The surface of UmuD that this nanobody covers is built mainly from beta strands, which present a patch of methionine, leucine, valine and tyrosine side chains. Around that greasy patch lie loops with acidic residues and exposed backbone groups. UmuD is a subunit of DNA polymerase V in Enterobacteriaceae.

Target sequence: MGFHIPASDYAVERLSLDSRLIPRPTSTYIMQSAETIWRVGIMKDAMLVVDSAATPVDGSIVVCQLNDELRLKRLRFSPVRCIEDLNYPDRHQMLTSETLIMGVVTYIINDARSAELDDCPVI

Starting nanobody: QWQLVESGGGLVQAGGSLRLSCTASGFTLSSYPMGWYRQTAGNEREWVAFIYLDDRTKYADSVKGRFTISRDNAKNTVYLQMNSLKPEDTAVYYCAAFSLSSLLTSWGQGTPVTVSS

Computed backbone of the complex, before any changes:
């Protein structure tokens, strides 16, 4: 008597992070970082989970529209409401009701084999 | 490869209305957040209206209550309904599509709107 395993049983064995990391698939994008940003823990080629329906908190990394471009910035509510450059937090601009925030980075997924780890700043 | 074509601009009296259309080709409009922007000579583009993937909308304070963004996915088109127009609404209006995954923006060529007093 041979065993026949239906294709659905093989599908159940596949692992997916979607249910763990992406609660709102219809509002969520995956982007890949083109650069390393050590201050916020992003390595080049990191996968960033961006949720356009997520509510940002103080310190959230957000996608903003600035100067005809989309940019990653850090959102601050305290001591002043602003968006900061990720590398240079003293480079900032005030958050206003006219500021268009398009999504919140909810997860940063770095490749643990990245050669960028060799260039981590000396501690 | 992505193309956005705006239409519906023109000359209108203050207090009047216009509906702008933006038709996409080369991509499925419903898969991307969309926006309307405007620009006067010598100034940077300013956003006017934005529609998220889940159809939530956001407006610049200067147009709230007068402008409405919407989309028709069957026609691959986004609209801007502009009511109660003012001379300060005079600008070239641009449609934009946003790829959050690549941080790229695709722009149309613009449609001029003139509001006379």
């Amino acid at each position: 008597m041979g065993f026949h395993i239906p294709a659905s049983d093989y599908a159940v064995e596949r692992l997916s992070l979607d249910s763990r990391l992406i609660p709102r698939p219809t509002s969520t994008y995956i982007m890949q970082s083109a650069e390393t940003i050590w201050r916020v823990g992003i390595m080049k080629d990191a996968m960033l989970v961006v949720d356009s329906a997520a509510t940002p908190v103080d310190g959230s990394i957000v996608v903003c529209q600035l100067n005809d471009e989309l940019r990653l910035k850090r959102l601050r509510f305290s001591p002043v409401r602003c968006i900061e450059d990720l590398n240079y937090p003293d480079r900032h601009q005030m958050l206003t009701s006219e500021t268009l925030i398009m999504g919140v980075v909810t997860y940063i997924i770095n490749d643990a084999r990245s050669a960028e780890l060799d260039d981590c700043p000396v501690i | 490869q992505w193309q956005l074509v705006e239409s519906g601009g023109g000359l209108v009296q203050a207090g009047g209305s216009l509906r702008l259309s933006c038709t996409a080709s080369g991509f499925t409009l419903s898969s991307y957040p969309m926006g309307w922007y405007r620009q006067t000579a010598g100034n940077e583009r300013e956003w006017v209206a934005f529609i998220y993937l889940d159809d939530r909308t956001k407006y610049a304070d200067s147009v709230k209550g007068r402008f409405t963004i919407s989309r028709d996915n069957a026609k691959n088109t986004v609209y801007l309904q502009m009511n109660s127009l003012k001379p300060e609404d005079t600008a070239v209006y641009y449609c934009a599509a946003f790829s959050l995954s690549s941080l790229l923006t695709s722009w149309g060529q613009g449609t001029p709107v003139t509001v006379s007093s």

Every structure and binding change described here was predicted by computer, and none was measured at the bench. Residues are numbered sequentially along each chain, without an antibody numbering scheme.

In the starting model, the binder's CDR3 loop lay across the target's Tyr29, Met31, Val63, Leu70 and Met102. CDR2 reached the target's Ser52, Ala53 and Leu100, while framework residues met its Gln65, Asp68 and Glu98. Each mutant was made from the best design up to that point, called the parent sequence, and compared with it.

With S101L, in CDR3, computed binding went down. The binder's Ser101 had rested against the target's Met31, whereas leucine only brushed that residue and the nearby Ile30, Gln32 and Met47. Next door, the binder's Leu100 shifted from the target's Met102 to its Leu70. The larger side chain apparently found no pocket to fill and disturbed the loop instead.

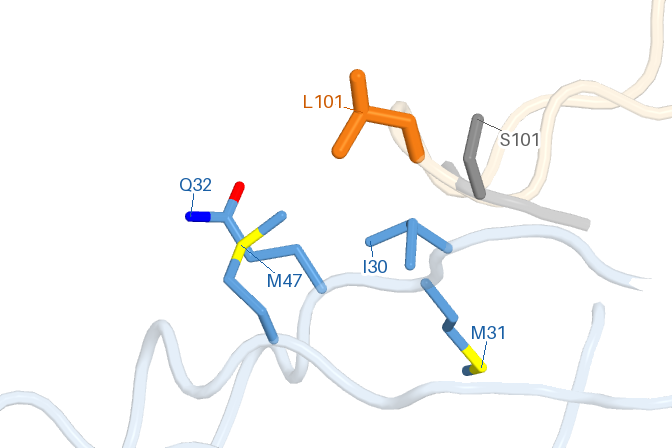
S101L beside the target's Ile30, Met31, Gln32 and Met47, with the old side chain in gray, the new one in orange and target residues in blue. Throughout, dashed lines are the polar contacts of just the one model drawn; the text follows the consensus of the predictions, so the two can differ.

Pairing Y32W in CDR1 with S101G sent computed binding sharply down. The binder's Tyr32 had only grazed the target's Tyr29, and its Ser101 had leaned on the target's Met31. The mutant could not be placed on UmuD with any confidence. Tryptophan adds bulk and glycine makes a loop more flexible, so either edit could have been responsible.

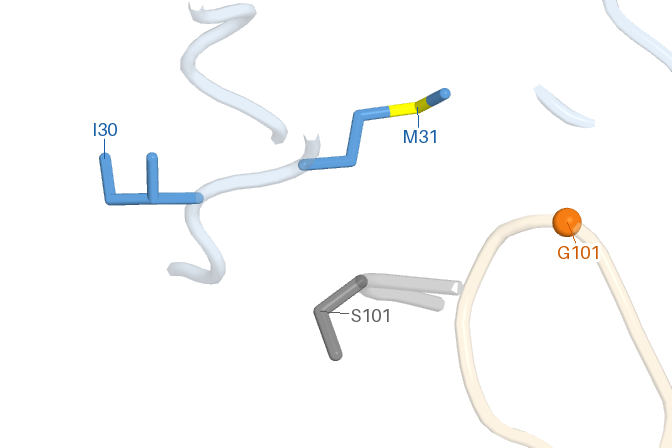
S101G near the target's Ile30 and Met31, with the mutant laid onto the parent's pose.

Computed binding also dropped steeply with L53W, in CDR2. The binder's Leu53 had sat against the ring of the target's Tyr29, and with tryptophan there was no reliable model of the complex. Two aromatic side chains can stack well, but they need space and the proper angle, and this position probably had too little room for an indole ring.

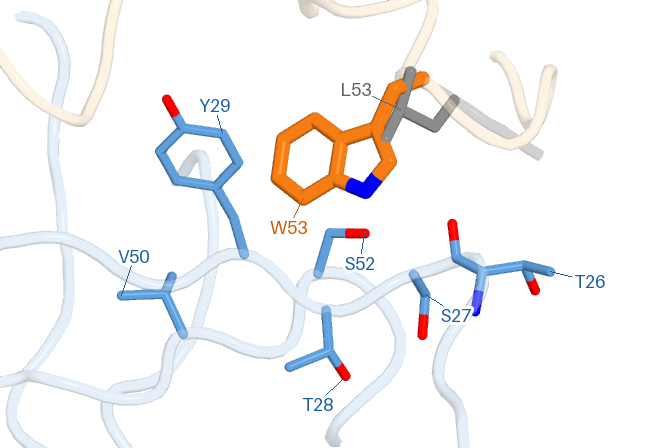
L53W among the target's Thr26, Ser27, Thr28, Tyr29, Val50 and Ser52.

One residue earlier, Y52K lowered computed binding. The binder's Tyr52 had touched the target's Ser52 and Met102 and formed a hydrogen bond with the backbone of its Ile101. The lysine mutant's position on the target was uncertain. Lysine can donate hydrogen bonds too, but a flexible, charged chain is likely a poor substitute for a flat ring beside methionine.

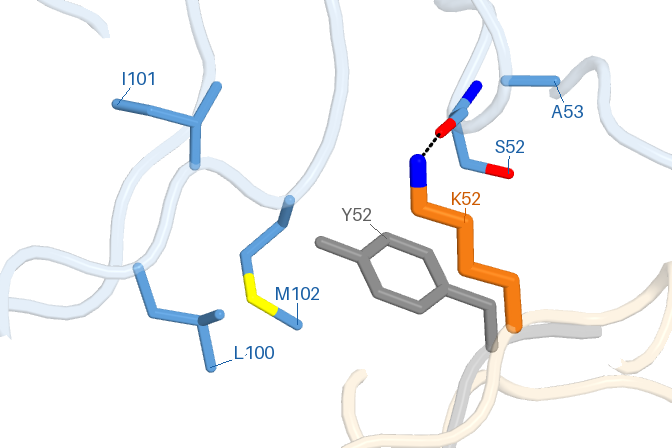
Y52K with the target's Ser52, Ala53, Leu100, Ile101 and Met102.

The mutant carrying L53I and S101D left computed binding about level. Ile53 contacted the target's Ser27 in place of Tyr29, and the binder's Asp101 only skimmed the target strand from Tyr29 to Met31. Among other shifts, the binder's Ser31 and Tyr32 engaged the target's Tyr29 as its own Pro33 let go. Gains and losses may have cancelled, and the starting design remained the parent sequence.

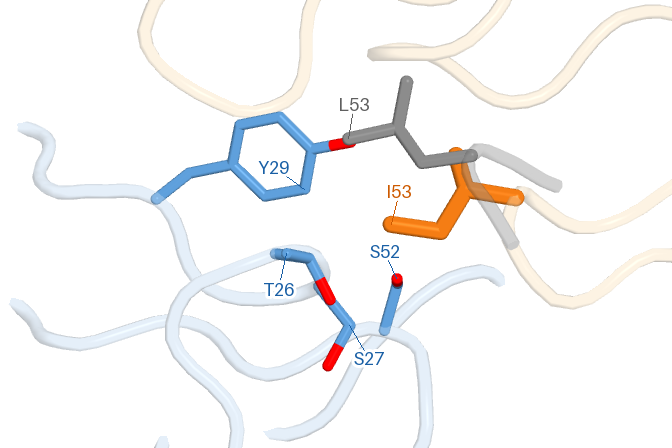
L53I near the target's Thr26, Ser27, Tyr29 and Ser52.

With F98H and L100I, both in CDR3, computed binding went up. The binder's Phe98 had lain against the target's Leu70 and Met102. Histidine kept the Met102 contact and formed a hydrogen bond with the target's Gln65, which also gained one from the binder's Thr105. At binder position 100, isoleucine stayed on the target's Tyr29 but exchanged Met102 for Val50 and Val63.

Histidine plausibly suits the border between greasy and polar surface, since it offers both a flat ring and hydrogen-bonding nitrogens. Neither edit was tested alone, however, so the gain belongs to the pair. Both entered the parent sequence.

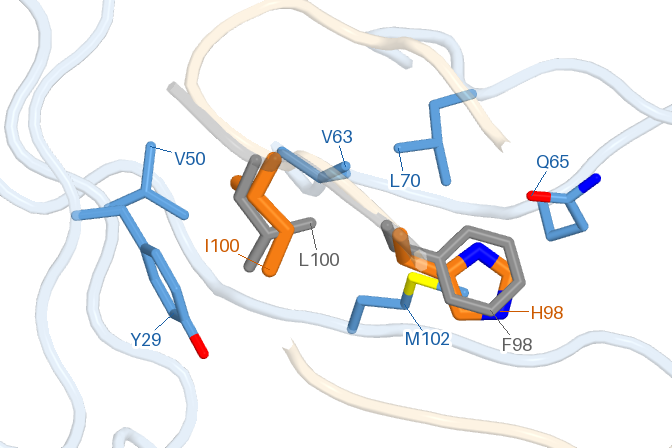
F98H and L100I with the target's Tyr29, Val50, Val63, Gln65, Leu70 and Met102.

Together, the CDR2 edits R56K and K58G brought computed binding far down. The binder's Arg56 had hydrogen-bonded to the backbone and side chain of the target's Ser52 and touched Ala53, while its Lys58 lay just within reach of the target's Leu100 and Ile101. Neither replacement held a lasting contact, and the binder's Trp47 lost its hold on the target's Glu98. Lysine keeps arginine's charge but lacks its broad, planar hydrogen-bonding head, which may have mattered. Glycine may also have loosened the backbone.

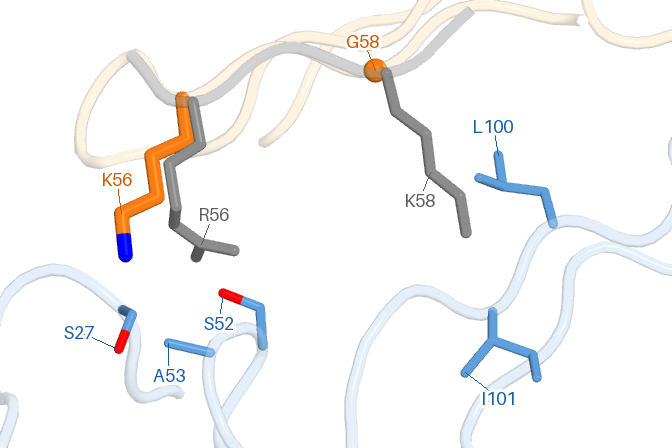
R56K and K58G with the target's Ser27, Ser52, Ala53, Leu100 and Ile101.

L103V, in CDR3, caused a large fall in computed binding. The binder's Leu103 had nestled against the target's Met31 and Leu70, and the valine mutant had no dependable docked arrangement. Valine is also hydrophobic, but it is shorter and branches next to the backbone, so it probably could not fill the same space.

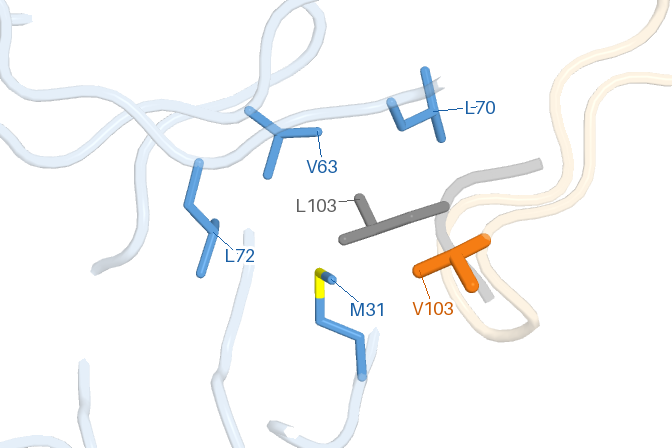
L103V facing the target's Met31, Val63, Leu70 and Leu72.

When R56Y was combined with L104P, computed binding went down a long way. The parent's Arg56 had held the target's Ser52 and Ala53, while its Leu104 made only glancing contact with the target's Leu70. No convincing complex emerged for the mutant. Tyrosine may have failed to replace arginine's hydrogen bonds, or proline may have bent CDR3 beside the binder's Leu103.

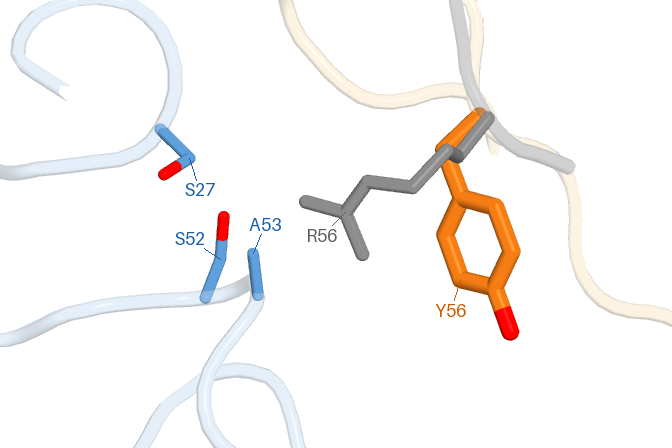
R56Y near the target's Ser27, Ser52 and Ala53, with the mutant superimposed on the parent's pose.

P33M in CDR1 and H98W in CDR3 together reduced computed binding. Binder position 33 moved from the target's Tyr29 to Met102. Tryptophan spread over the target's Gln65, Asp68, Glu69, Leu70 and Met102, but the hydrogen bonds to Gln65 from the binder's His98 and Thr105 disappeared, although its Tyr37 supplied a new one. The wider contact may not have repaid that rearrangement, and losing a rigid proline could also have cost something.

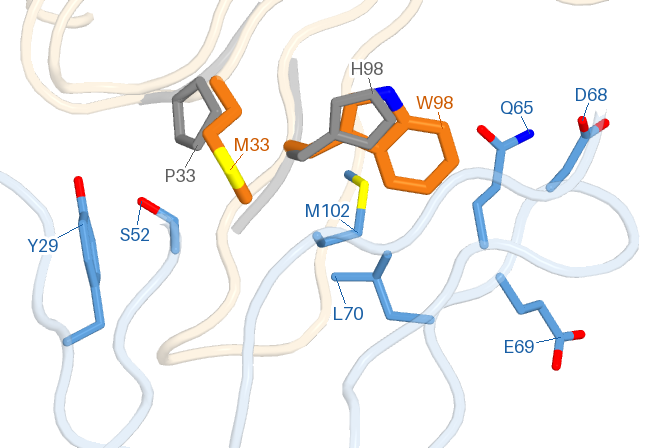
P33M and H98W with the target's Tyr29, Gln65, Asp68, Glu69, Leu70 and Met102.

The CDR2 edit L53P raised computed binding. Leucine had pressed against the target's Tyr29, which proline hardly reached, so the benefit was probably indirect. New hydrogen bonds ran from the binder's Tyr52 to the backbone of the target's Met102, and from the binder's Ser101 to the backbone of the target's Ile30. Meanwhile, the binder's Ile100 and Ser101 drew away from the target's Val63 and Met31, respectively. Proline restricts backbone motion and may have held CDR2 in a favorable shape. The edit was carried forward.

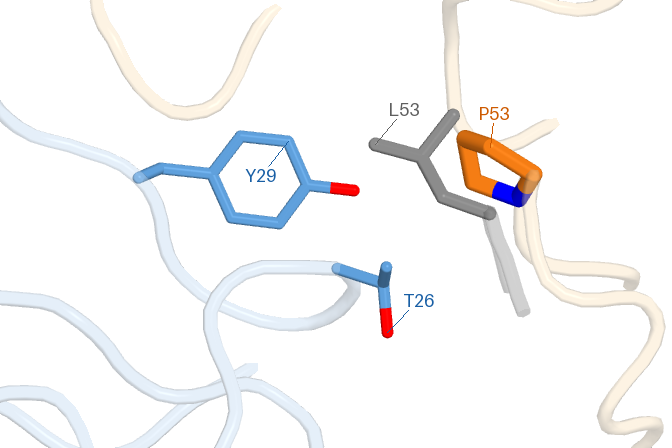
L53P beside the target's Thr26 and Tyr29.

Computed binding fell heavily for the mutant with R56Y and S101M. In the parent, Arg56 had hydrogen-bonded to the target's Ser52, and Ser101 to the backbone of the target's Ile30. The mutant's placement was too uncertain to read contacts from. Both edits resembled earlier setbacks, one removing the arginine and the other putting a large hydrophobic group at binder position 101, so their effects could not be separated.

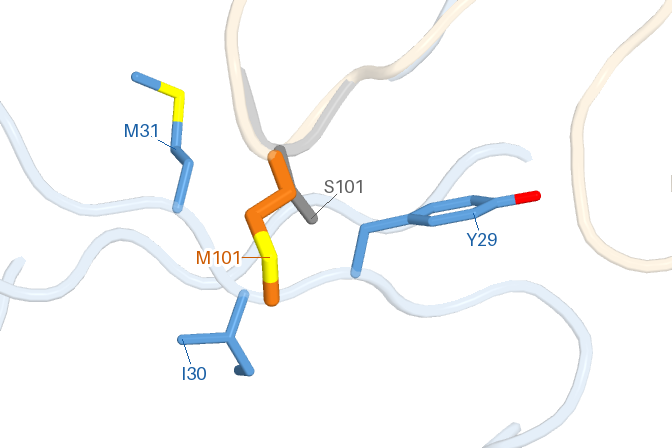
S101M alongside the target's Tyr29, Ile30 and Met31.

F50V in CDR2, made along with S99N in CDR3, pushed computed binding up. The binder's Phe50 had covered the target's Leu100 and Met102, and valine kept only Leu100. The binder's Pro33 now reached Met102 and its Thr105 settled against the target's Gln65, though its Tyr52 lost the hydrogen bond to the Met102 backbone. Binder position 99 scarcely met the target's Leu70 as either serine or asparagine. A smaller residue at 50 may have let its neighbors sit closer, but an effect of asparagine on the loop could not be excluded. Both edits joined the parent sequence.

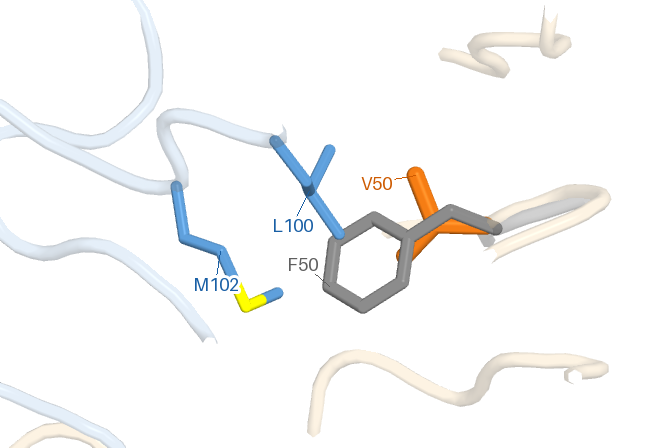
F50V with the target's Leu100 and Met102.

Combining P53L with L103V drove computed binding far down. The parent's Pro53 had lightly touched the target's Tyr29, while its Leu103 was seated among the target's Met31, Val63 and Leu70. The mutant yielded no trustworthy model of the complex. This agreed with the single edits, in which leucine had trailed proline at 53 and valine had been very costly at 103.

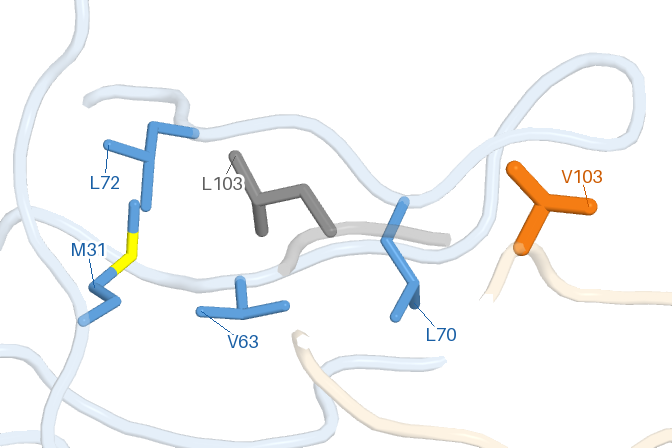
L103V near the target's Met31, Val63, Leu70 and Leu72, with the mutant overlaid on the parent's pose.

With I100D and L103D in CDR3, computed binding plunged. The binder's Ile100 had rested on the target's Tyr29 and Val50, and its Leu103 on the target's Met31, Val63 and Leu70. The mutant had no well-defined place on UmuD. Burying aspartates here would strip water from their charges and offer little in return, a likely reason for the loss.

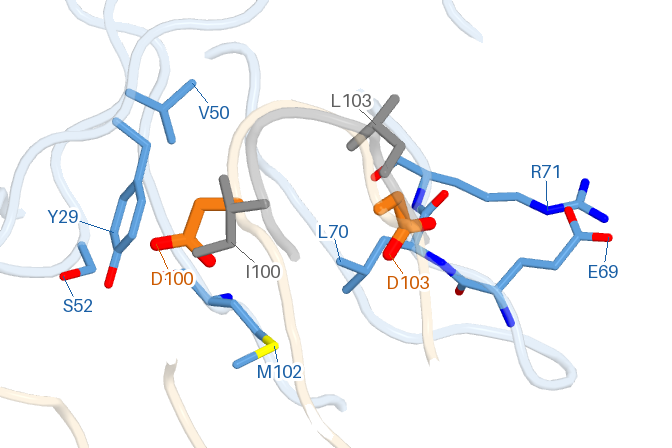
I100D and L103D with the target's Tyr29, Val50, Ser52, Glu69, Leu70, Arg71 and Met102.

L103I likewise took computed binding steeply down. Leucine had fitted against the target's Met31, Val63 and Leu70, yet the mutant bearing its isomer could not be docked reliably. Because the two are equal in size and similarly greasy, shape is the likely explanation. Isoleucine, like valine, branches at the first side-chain carbon, whereas leucine carries its fork farther out.

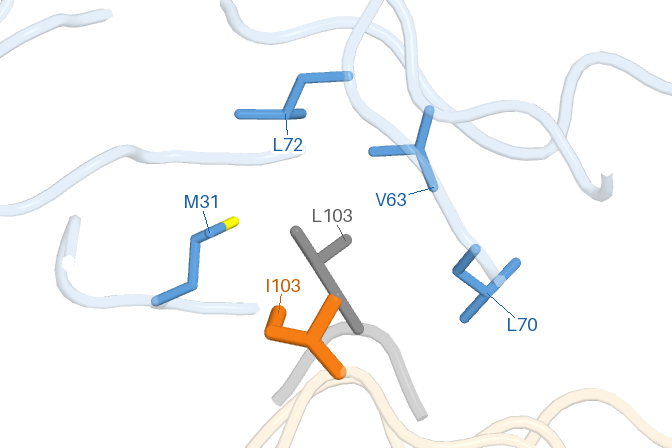
L103I facing the target's Met31, Val63, Leu70 and Leu72.

The best design overall carried F50V, L53P, F98H, S99N and L100I. Its computed binding was far above that of the starting nanobody, and its interface was predicted with confidence.

Final nanobody: QWQLVESGGGLVQAGGSLRLSCTASGFTLSSYPMGWYRQTAGNEREWVAVIYPDDRTKYADSVKGRFTISRDNAKNTVYLQMNSLKPEDTAVYYCAAHNISSLLTSWGQGTPVTVSS

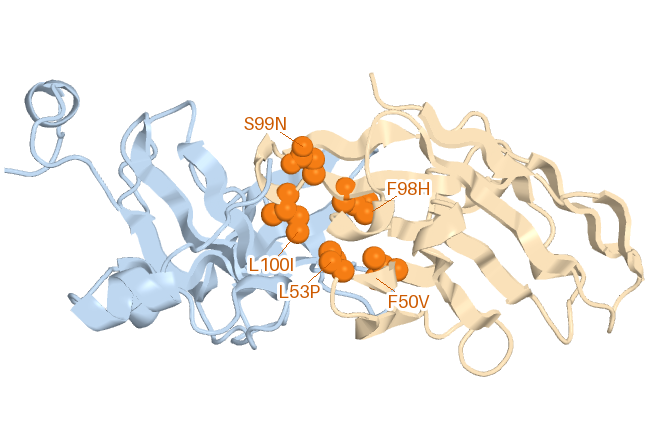
The whole final complex, with the target in pale blue, the binder in pale orange and the side chains that differ from the start as orange spheres.

For this face of UmuD, the predictions favor a binder with closely fitted aliphatic side chains in CDR3. The clearest preference is for leucine at 103, against the target's Met31, Val63 and Leu70. Isoleucine at 100 covers the target's Tyr29 and Val50, and it did well in company with histidine at 98, which joins the binder's Thr105 in hydrogen bonding to the target's Gln65. A small polar residue at 101 appears to suit the target's backbone at Ile30.

In CDR2, the predictions favor tyrosine at 52 beside the target's Met102, and proline at 53. Arginine at 56, holding the target's Ser52, looks worth keeping, though it was only changed alongside other residues. Valine at 50, tested with asparagine at 99, was enough to meet the target's Leu100. The framework completes the modelled interface through positions that were never edited, with Arg45 and Trp107 on the target's Asp68 and Trp47 on its Glu98 and Leu100.

The predictions argue against beta-branched residues at binder position 103, aspartates on the greasy patch, lysine at 52, tryptophan at 53 and large hydrophobic groups at 101. Across these mutants, computed binding seemed to depend more on a side chain's shape and hydrogen-bonding partners than on how much surface it could cover.